The target is a glutaredoxin domain-containing protein from saccharomyceta.

Target sequence: MRVRILAVFSKSTCPYCRAAKSLLREKGASFHVVELDQVANVIDDGPEIQAALAELTGQRTVPNIFINKKHIGGNSDLQAKKKELPDLLKEAGAV

Starting minibinder sequence: SILAQVMKIIVRRKRKELRRENMDVEIRMGKYDPKTDEVLVNVYVTYPSGRRKRMSMWVLATPEVLRLVREAEREKDPLRKLDLWERILELQ

Predicted structure:
């Protein structure tokens, strides 16, 4: 797993995860996705990553989004920052 | 990095499991990526049942990290292997 600046912890079948990724792509962001239901090549236990995220952030659910090492939250939190995203992404070097 | 922080929590939990039950830990250096100057570190946990789980992470291939990975490969004590892995993660 290579998570440096902008990361989305996701499940490939999750509609909210697709919505978060779509918004980031619309803004031209370069972001890293960790698909917790497809991590067999990196870690055999997606649930362990999820439990660690819950301990670290208080959020177990996906999508679980980080910009510039800061915890943004889920899809609703990202969508609420839609107007601020261009500046946040530029500051993070993700565009 | 956030992933290093996540992995350190997982290591802490594995350390607790290891104190309760006899598990084996294996650490192997894997592929090198010249585009990012990273090496894949494979960490395997084998439970008394024989079940085996893998945790792998790309880490920066600095001389200090490489020395720690090689030391972790040679180490025989599972608790000390996890200590070495945590030191590698602290450099990420």
């Amino acid at each position: 797993m290579r998570v440096r600046i902008l990361a989305v912890f996701s499940k490939s079948t999750c509609p909210y995860c697709r919505a978060a990724k779509s918004l980031l792509r619309e803004k031209g962001a370069s972001f890293h996705v960790v698909e917790l239901d497809q991590v067999a090549n990196v870690i055999d236990d997606g649930p362990e990553i999820q439990a660690a995220l819950a301990e670290l952030t208080g959020q177990r659910t996906v999508p679980n989004i980080f910009i510039n090492k800061k915890h943004i939250g889920g899809n609703s939190d990202l969508q609420a920052k839609k107007k601020e995203l261009p500046d946040l992404l530029k500051e993070a070097g993700a565009v | 990095s956030i992933l290093a922080q996540v992995m350190k929590i997982i290591v802490r939990r594995k350390r607790k499991e290891l104190r309760r039950e006899n598990m084996d830990v294996e650490i192997r250096m894997g592929k090198y990526d010249p585009k990012t100057d990273e090496v894949l570190v494979n960490v395997y946990v084998t439970y008394p049942s024989g079940r085996r789980k893998r945790m792998s992470m790309w880490v920066l291939a600095t001389p200090e990290v490489l020395r720690l990975v090689r030391e972790a490969e040679r180490e025989k004590d599972p608790l000390r292997k996890l200590d070495l892995w945590e030191r590698i993660l602290e450099l990420q």

All structures and binding effects described here are computed predictions rather than measurements.

## Step 1: Lys14Arg

Lys14Arg, in the binder's first helix, leaves predicted binding about the same. Lysine forms a salt bridge with target Glu48, and arginine preserves it, so either positive side chain appears to serve. Elsewhere, binder Ile10 loses target Ile49 and binder Lys53 loses target Asp45, while binder Glu17 is no longer near the like charge of Glu48. The starting design remains the running best.

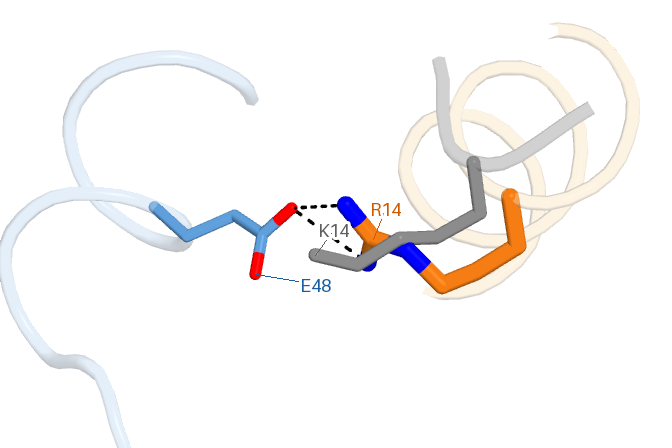
Lys14Arg beside target Glu48, with the old side chain in gray, the new one in orange and the target in blue. Dashes in these pictures mark polar contacts in a single prediction; only those that persist from model to model count as bonds in the text.

## Step 2: Glu38Leu

The calculation is indifferent to Glu38Leu, in the binder's second strand, and the substitution is not kept. Glutamate makes salt bridges with target Arg2 and Arg4, whereas leucine only grazes Arg4. Binder Gln5 also loses contact with target Leu56. The charge pairs seem to add little in this design, perhaps because exposed charges are already well satisfied by water.

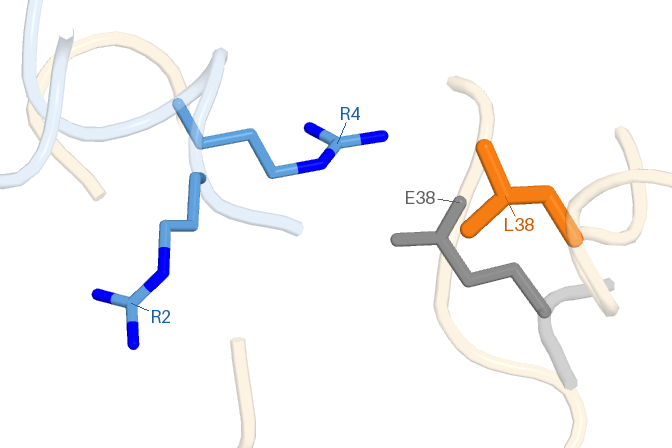
Glu38Leu with target Arg2 and Arg4.

## Step 3: Ile9Leu

Ile9Leu, in the first helix, gives a poorer predicted binder. Both isomers lie against target Ala52, Glu55 and Leu56, so the local contacts do not explain the difference. Farther away, binder Met7 gains target Ile43 and binder Ile2 loses target Lys69, hinting that the different branching alters how the helix sits. Ile9 stays.

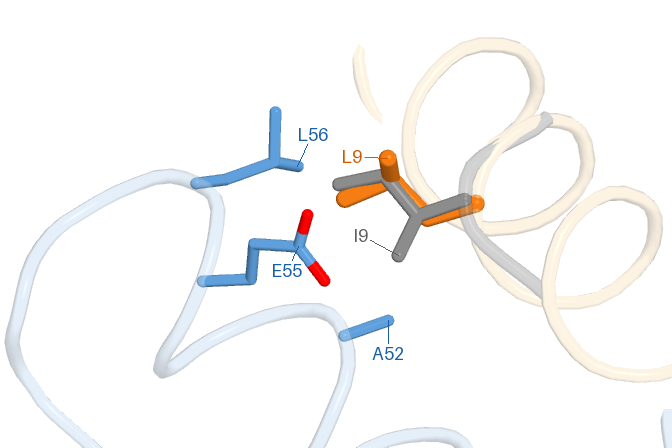
Ile9Leu alongside target Ala52, Glu55 and Leu56.

## Step 4: Asp33Pro

Asp33Pro, in the first strand, is neither favored nor disfavored. Neither residue has a lasting contact with the target here, although binder Gln5 parts from target Leu56 in the variant. Proline restricts the backbone and removes an amide hydrogen, which this position apparently tolerates without benefit. The running best is unchanged.

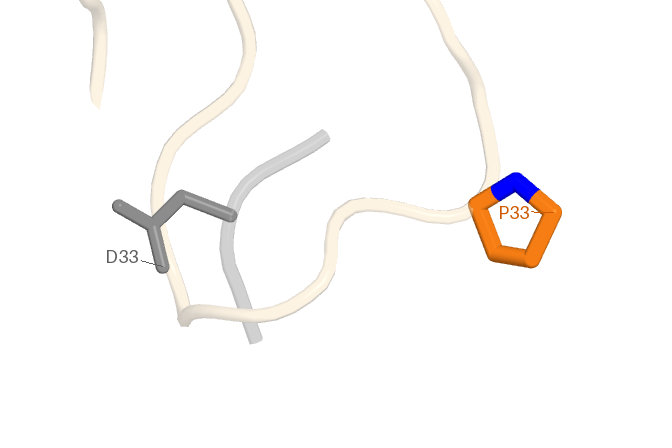
Asp33Pro, with the old binder laid onto the new pose and no target residue near enough to draw.

## Step 5: Gln5Ala

With Gln5Ala, in the first helix, predicted binding holds about level. Alanine still reaches target Leu56, as glutamine does, suggesting that this contact needs only the part of the side chain nearest the backbone. The salt bridge from binder Glu38 to target Arg4 disappears at no evident cost. The substitution is not carried forward.

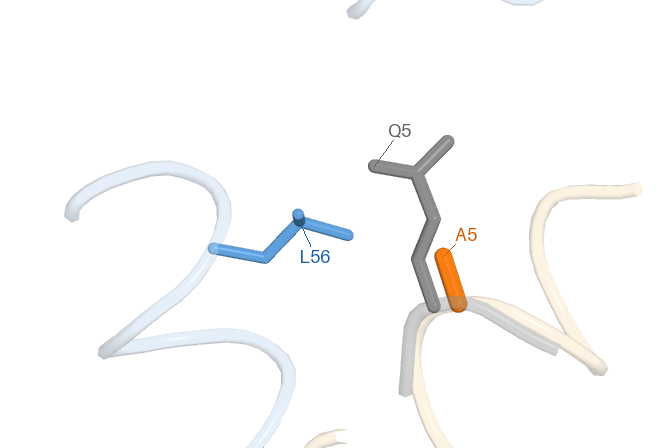
Gln5Ala next to target Leu56.

## Step 6: Glu38Val

Glu38Val makes no appreciable difference to the calculation and is set aside. Valine generally suits a strand, but it gives up the salt bridges to target Arg2 and Arg4 and finds no steady contact in their place. Binder Gln5 again loses target Leu56. As with leucine, the starting design appears able to do without this charge.

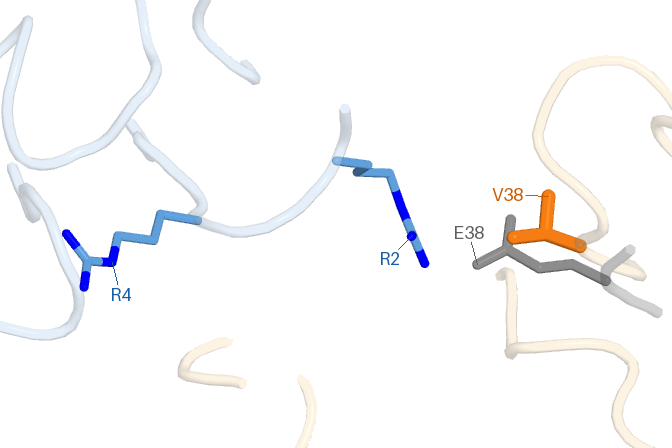
Glu38Val shown with target Arg2 and Arg4.

## Step 7: Leu3Gln

Leu3Gln, near the beginning of the first helix, is favored by the calculation. Leucine has no stable hold on the target. Glutamine settles against target Met1, Arg2 and Val3 and forms hydrogen bonds to the backbone of Arg2 and Arg4. In addition, binder Ser1 meets target Val3, and binder Trp58 makes a backbone-to-backbone hydrogen bond with target Met1. Binder Glu17 is no longer close to target Glu48, and binder Lys53 loses its salt bridge to target Asp45.

A side-chain amide can both donate and accept hydrogen bonds, so glutamine probably secures the target's N-terminal segment through backbone groups that leucine cannot satisfy. The Leu3Gln design becomes the running best.

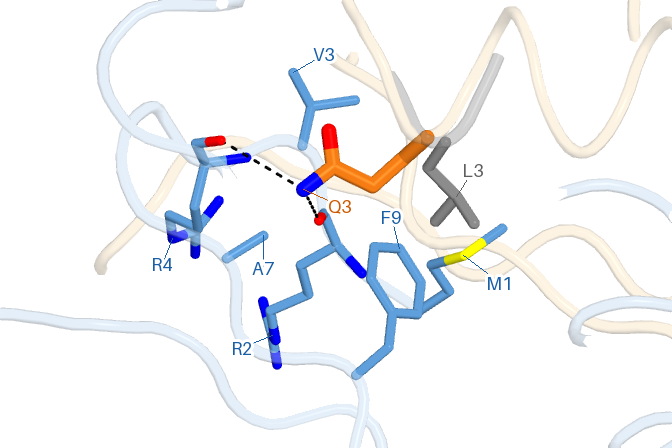
Leu3Gln among target Met1, Arg2, Val3, Arg4, Ala7 and Phe9.

## Step 8: Arg12His

Arg12His, in the first helix, yields a poorer predicted binder than the running best. Arginine forms a salt bridge with target Glu55, while histidine, shorter and mostly uncharged at neutral pH, makes no persistent contact. Nothing else changes at the interface, so the missing bridge is the likely cost in this design. Arg12 is retained.

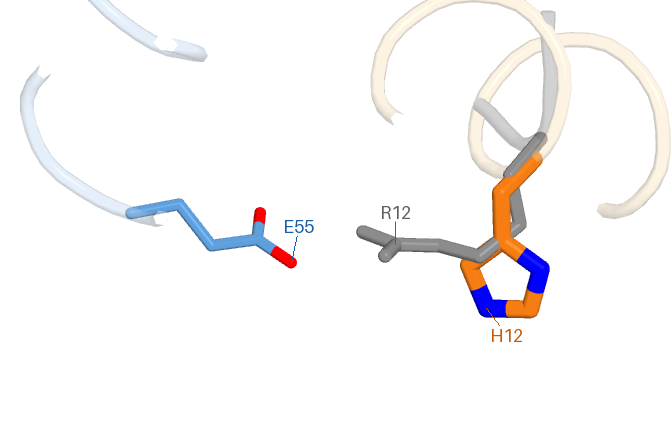
Arg12His with target Glu55.

## Step 9: Glu38Gln

The calculation disfavors Glu38Gln, and it is dropped. The neutral amide replaces the salt bridges to target Arg2 and Arg4 with a glancing contact to Arg2. Binder Gln3 also loses its contact with target Val3 and its hydrogen bond to the Arg4 backbone. Since leucine and valine remove the same charge harmlessly in the starting design, the penalty may come from disturbing Gln3, which that design lacks.

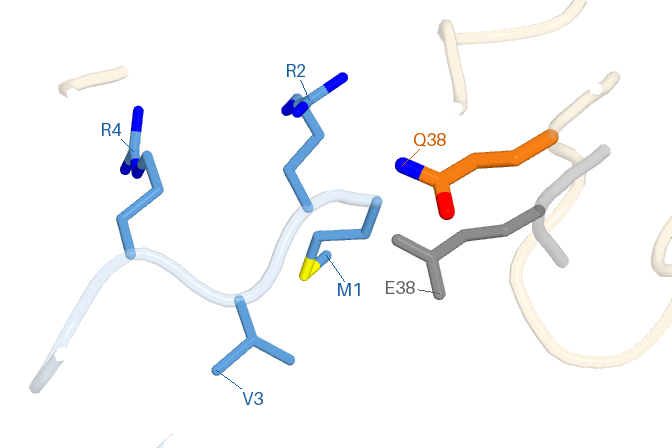
Glu38Gln near target Met1, Arg2, Val3 and Arg4.

## Step 10: Arg13Ile

Arg13Ile, in the first helix, produces a far poorer predicted binder. Arginine rests against target Ala51 and pairs with Glu55, and the short, branched isoleucine does neither. Binder Glu17 now comes near the like charge of target Glu48, and binder Gln3 loses its hydrogen bond to target Arg4. Both length and positive charge seem valuable opposite this acidic helix, and Arg13 stays.

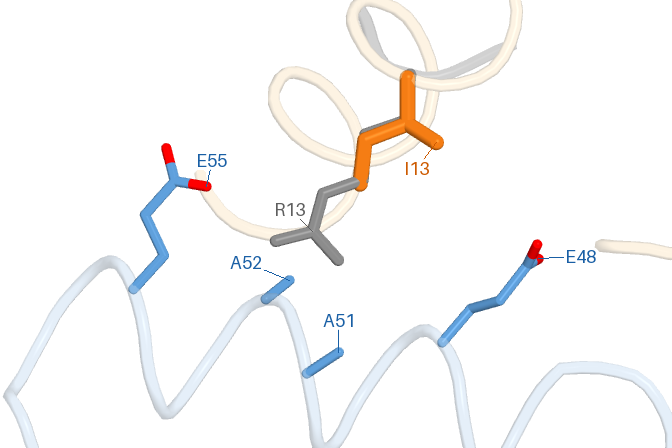
Arg13Ile with target Glu48, Ala51, Ala52 and Glu55.

## Step 11: Arg12Glu

Reversing a charge with Arg12Glu is disfavored by the calculation. The salt bridge to target Glu55 is lost, and the new glutamate finds no partner, as expected of an acid facing another acid. Binder Lys53 regains its bridge to target Asp45, but this apparently does not compensate. The running best keeps its arginine.

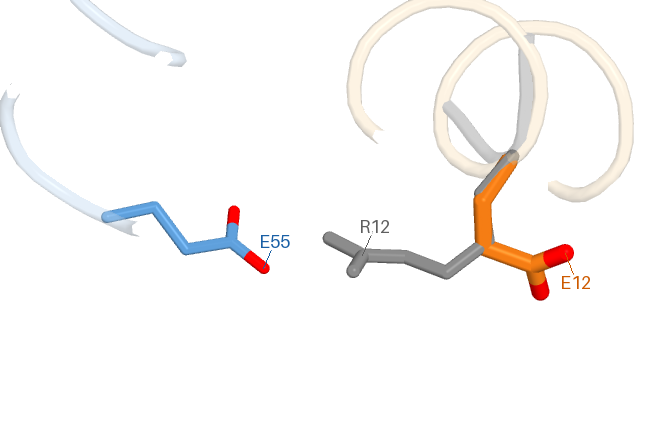
Arg12Glu and target Glu55.

## Step 12: Arg51Asn

Predicted binding is essentially unchanged by Arg51Asn, in the third strand. Neither side chain engages the target consistently, and no other contact shifts. A positive charge without a partner seems to contribute little. The substitution is not adopted.

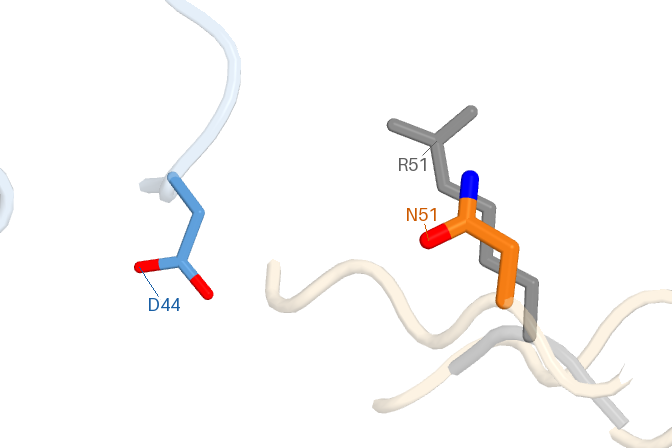
Arg51Asn shown with target Asp44.

## Step 13: Gln3Phe

The Gln3Phe variant is a poorer predicted binder. The ring finds contacts with target Arg4, Ala7, Phe9, His32 and Val34, but gives up glutamine's hold on Met1, Arg2 and Val3 and its hydrogen bonds to the target backbone. With both leucine and phenylalanine behind glutamine, polar bonding appears to matter more here than hydrophobic bulk. Gln3 remains.

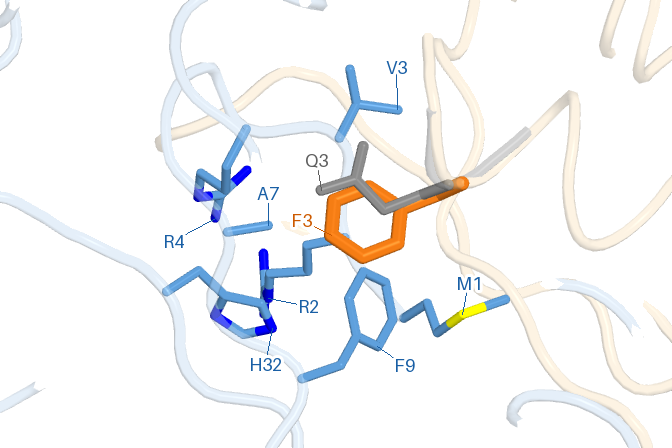
Gln3Phe among target Met1 through Arg4, Ala7, Phe9 and His32.

## Step 14: Met55Glu

Met55Glu, in the loop after the third strand, is disfavored by the calculation. Methionine only brushes target Asp45. Glutamate lies against that aspartate and brings its negative charge close to target Glu48. Repulsion from this acidic patch is the probable cause, and the methionine is kept.

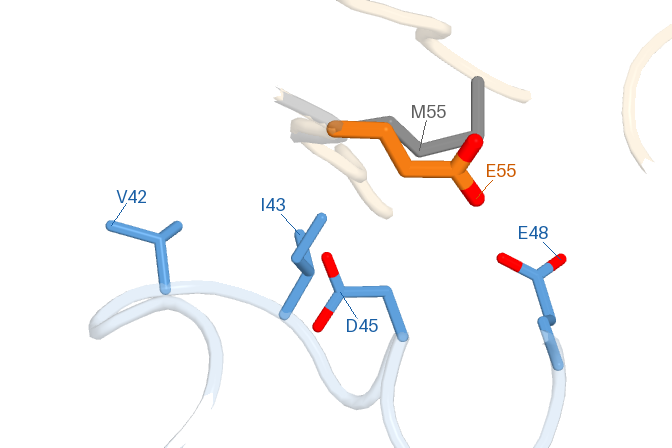
Met55Glu with target Val42, Ile43, Asp45 and Glu48.

## Step 15: Ile2Tyr

Ile2Tyr, at the start of the first helix, makes a poorer predicted binder. In the running best, isoleucine touches target Leu56 and Phe66. Tyrosine keeps Phe66 but exchanges Leu56 for Lys69. A compact aliphatic side chain may fit this hydrophobic patch better than a long, flat ring with a polar tip. Ile2 stays.

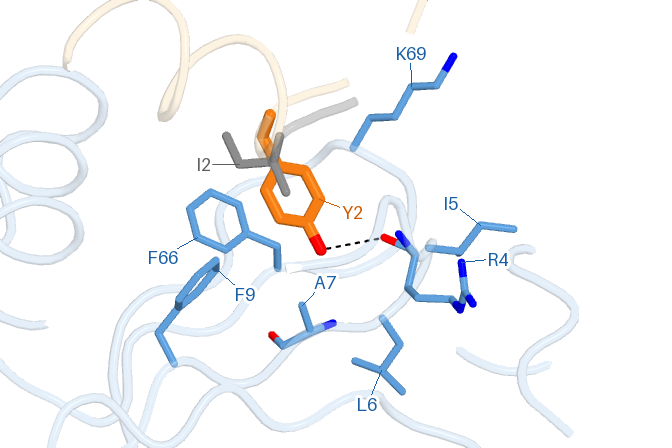
Ile2Tyr with target Arg4 through Ala7, Phe9, Phe66 and Lys69.

## Step 16: Arg54Glu

In the third strand, Arg54Glu is disfavored by the calculation and is not kept. Arginine skims target Ala40, Val42, Ile43 and Asp45, and glutamate makes similarly faint contact with Asn41 and Val42. Such weak contacts explain little, though an added negative charge may be unwelcome near target Asp44 and Asp45.

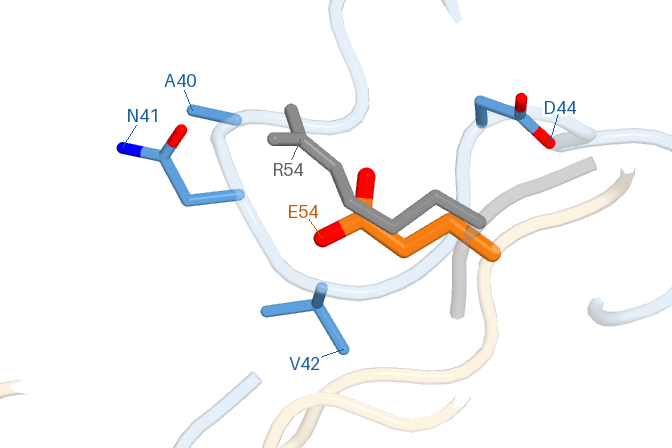
Arg54Glu beside target Ala40, Asn41, Val42 and Asp44.

## Step 17: Arg54Pro

At the same position, Arg54Pro gives a better predicted binder. Where arginine makes only marginal contact, proline nestles against the target loop at Val42, Ile43, Asp44 and Asp45. Binder Tyr44 gains a hydrogen bond to the backbone of target Val42, and binder Ser56 meets target Ile43.

The small, rigid ring plausibly lets this loop fit more closely than flexible arginine or glutamate allows. The substitution is carried forward, making Leu3Gln/Arg54Pro the running best.

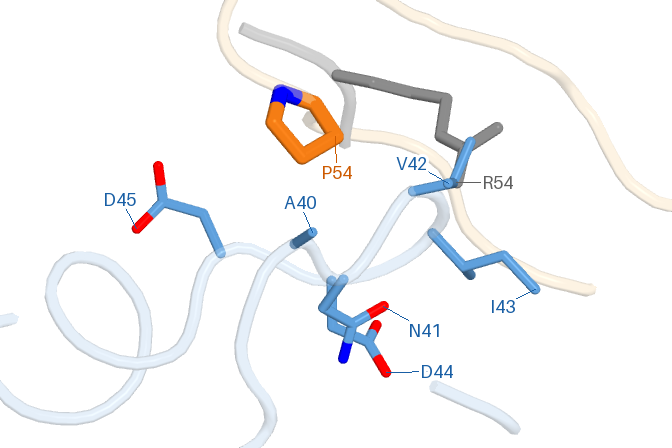
Arg54Pro alongside target Ala40 through Asp45.

## Step 18: Val6Leu

The calculation disfavors Val6Leu, in the first helix. Valine sits against target Ile49 and Leu53. Leucine keeps Leu53 and reaches Phe9, Ala52 and Leu56, but leaves Ile49. Meanwhile, binder Ser1 loses target Val3, and binder Gln3 loses both its packing and its hydrogen bond with target Arg2. The extra bulk may gain local contacts at the expense of the grip on the target's N-terminus. Val6 is retained.

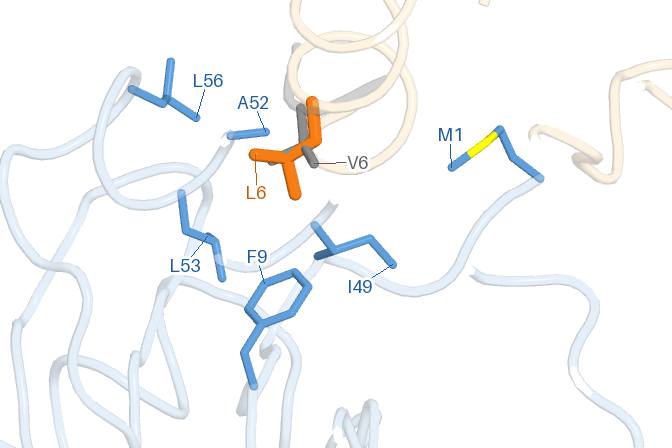
Val6Leu among target Met1, Phe9, Ile49, Ala52, Leu53 and Leu56.

## Step 19: Arg12His

Arg12His, now made in the Leu3Gln/Arg54Pro design, leaves predicted binding about where it is. As in step 8, the salt bridge to target Glu55 vanishes and histidine forms no steady replacement. The contacts do not explain why the outcomes differ, although the closer fit around binder Pro54 might make the bridge less necessary. The substitution is not kept.

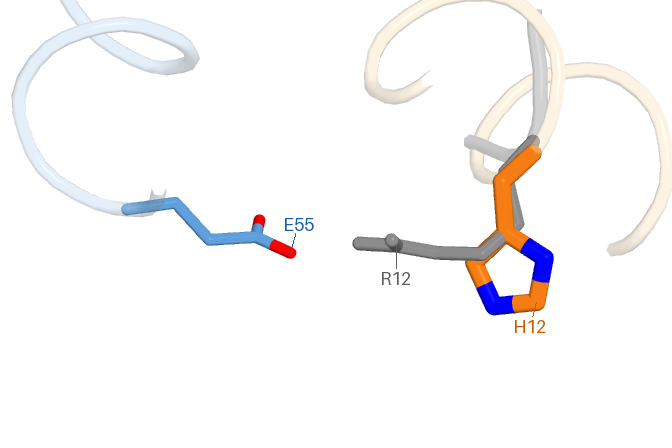
Arg12His shown with target Glu55.

## The resulting design

The best design overall is Leu3Gln/Arg54Pro, a far better predicted binder than the starting design, with a confidently modelled interface.

Final sequence: SIQAQVMKIIVRRKRKELRRENMDVEIRMGKYDPKTDEVLVNVYVTYPSGRRKPMSMWVLATPEVLRLVREAEREKDPLRKLDLWERILELQ

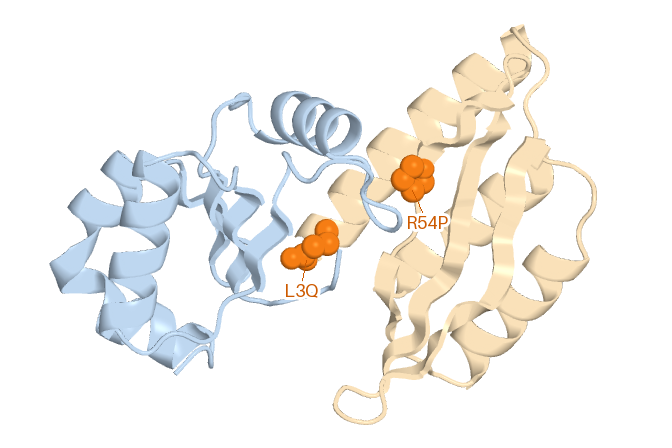
The whole final complex, with the target in pale blue, the binder in pale orange and the Leu3Gln/Arg54Pro side chains as orange spheres.

## What this target wants from a binder

The predictions favor a binder that engages the target's loops as well as its helix. At binder position 3, they prefer glutamine, which bonds to the backbone of target Arg2 and Arg4, over leucine or phenylalanine. At position 54, they prefer a compact proline against the target loop from Val42 to Asp45.

Along the binder's first helix, the calculation favors the branched aliphatic residues Ile2, Val6 and Ile9, which together cover target Ile49, Ala52, Leu53, Leu56 and Phe66. Beside them, long positive side chains meet the target's acids. Binder Arg13, paired with target Glu55, is the costliest to replace among those tried. The value of Arg12 depends on the surrounding design, and position 14 accepts lysine or arginine opposite target Glu48. Binder Glu38, facing target Arg2 and Arg4, appears worth keeping once Gln3 is present, while positions 5, 33 and 51 tolerate the substitutions tried.

The predictions argue against glutamate at binder positions 12, 54 and 55, near the target's acidic surface. They also discourage enlarging or reshaping the side chains at positions 2, 6 and 9, where even a conservative substitution can give a poorer predicted binder.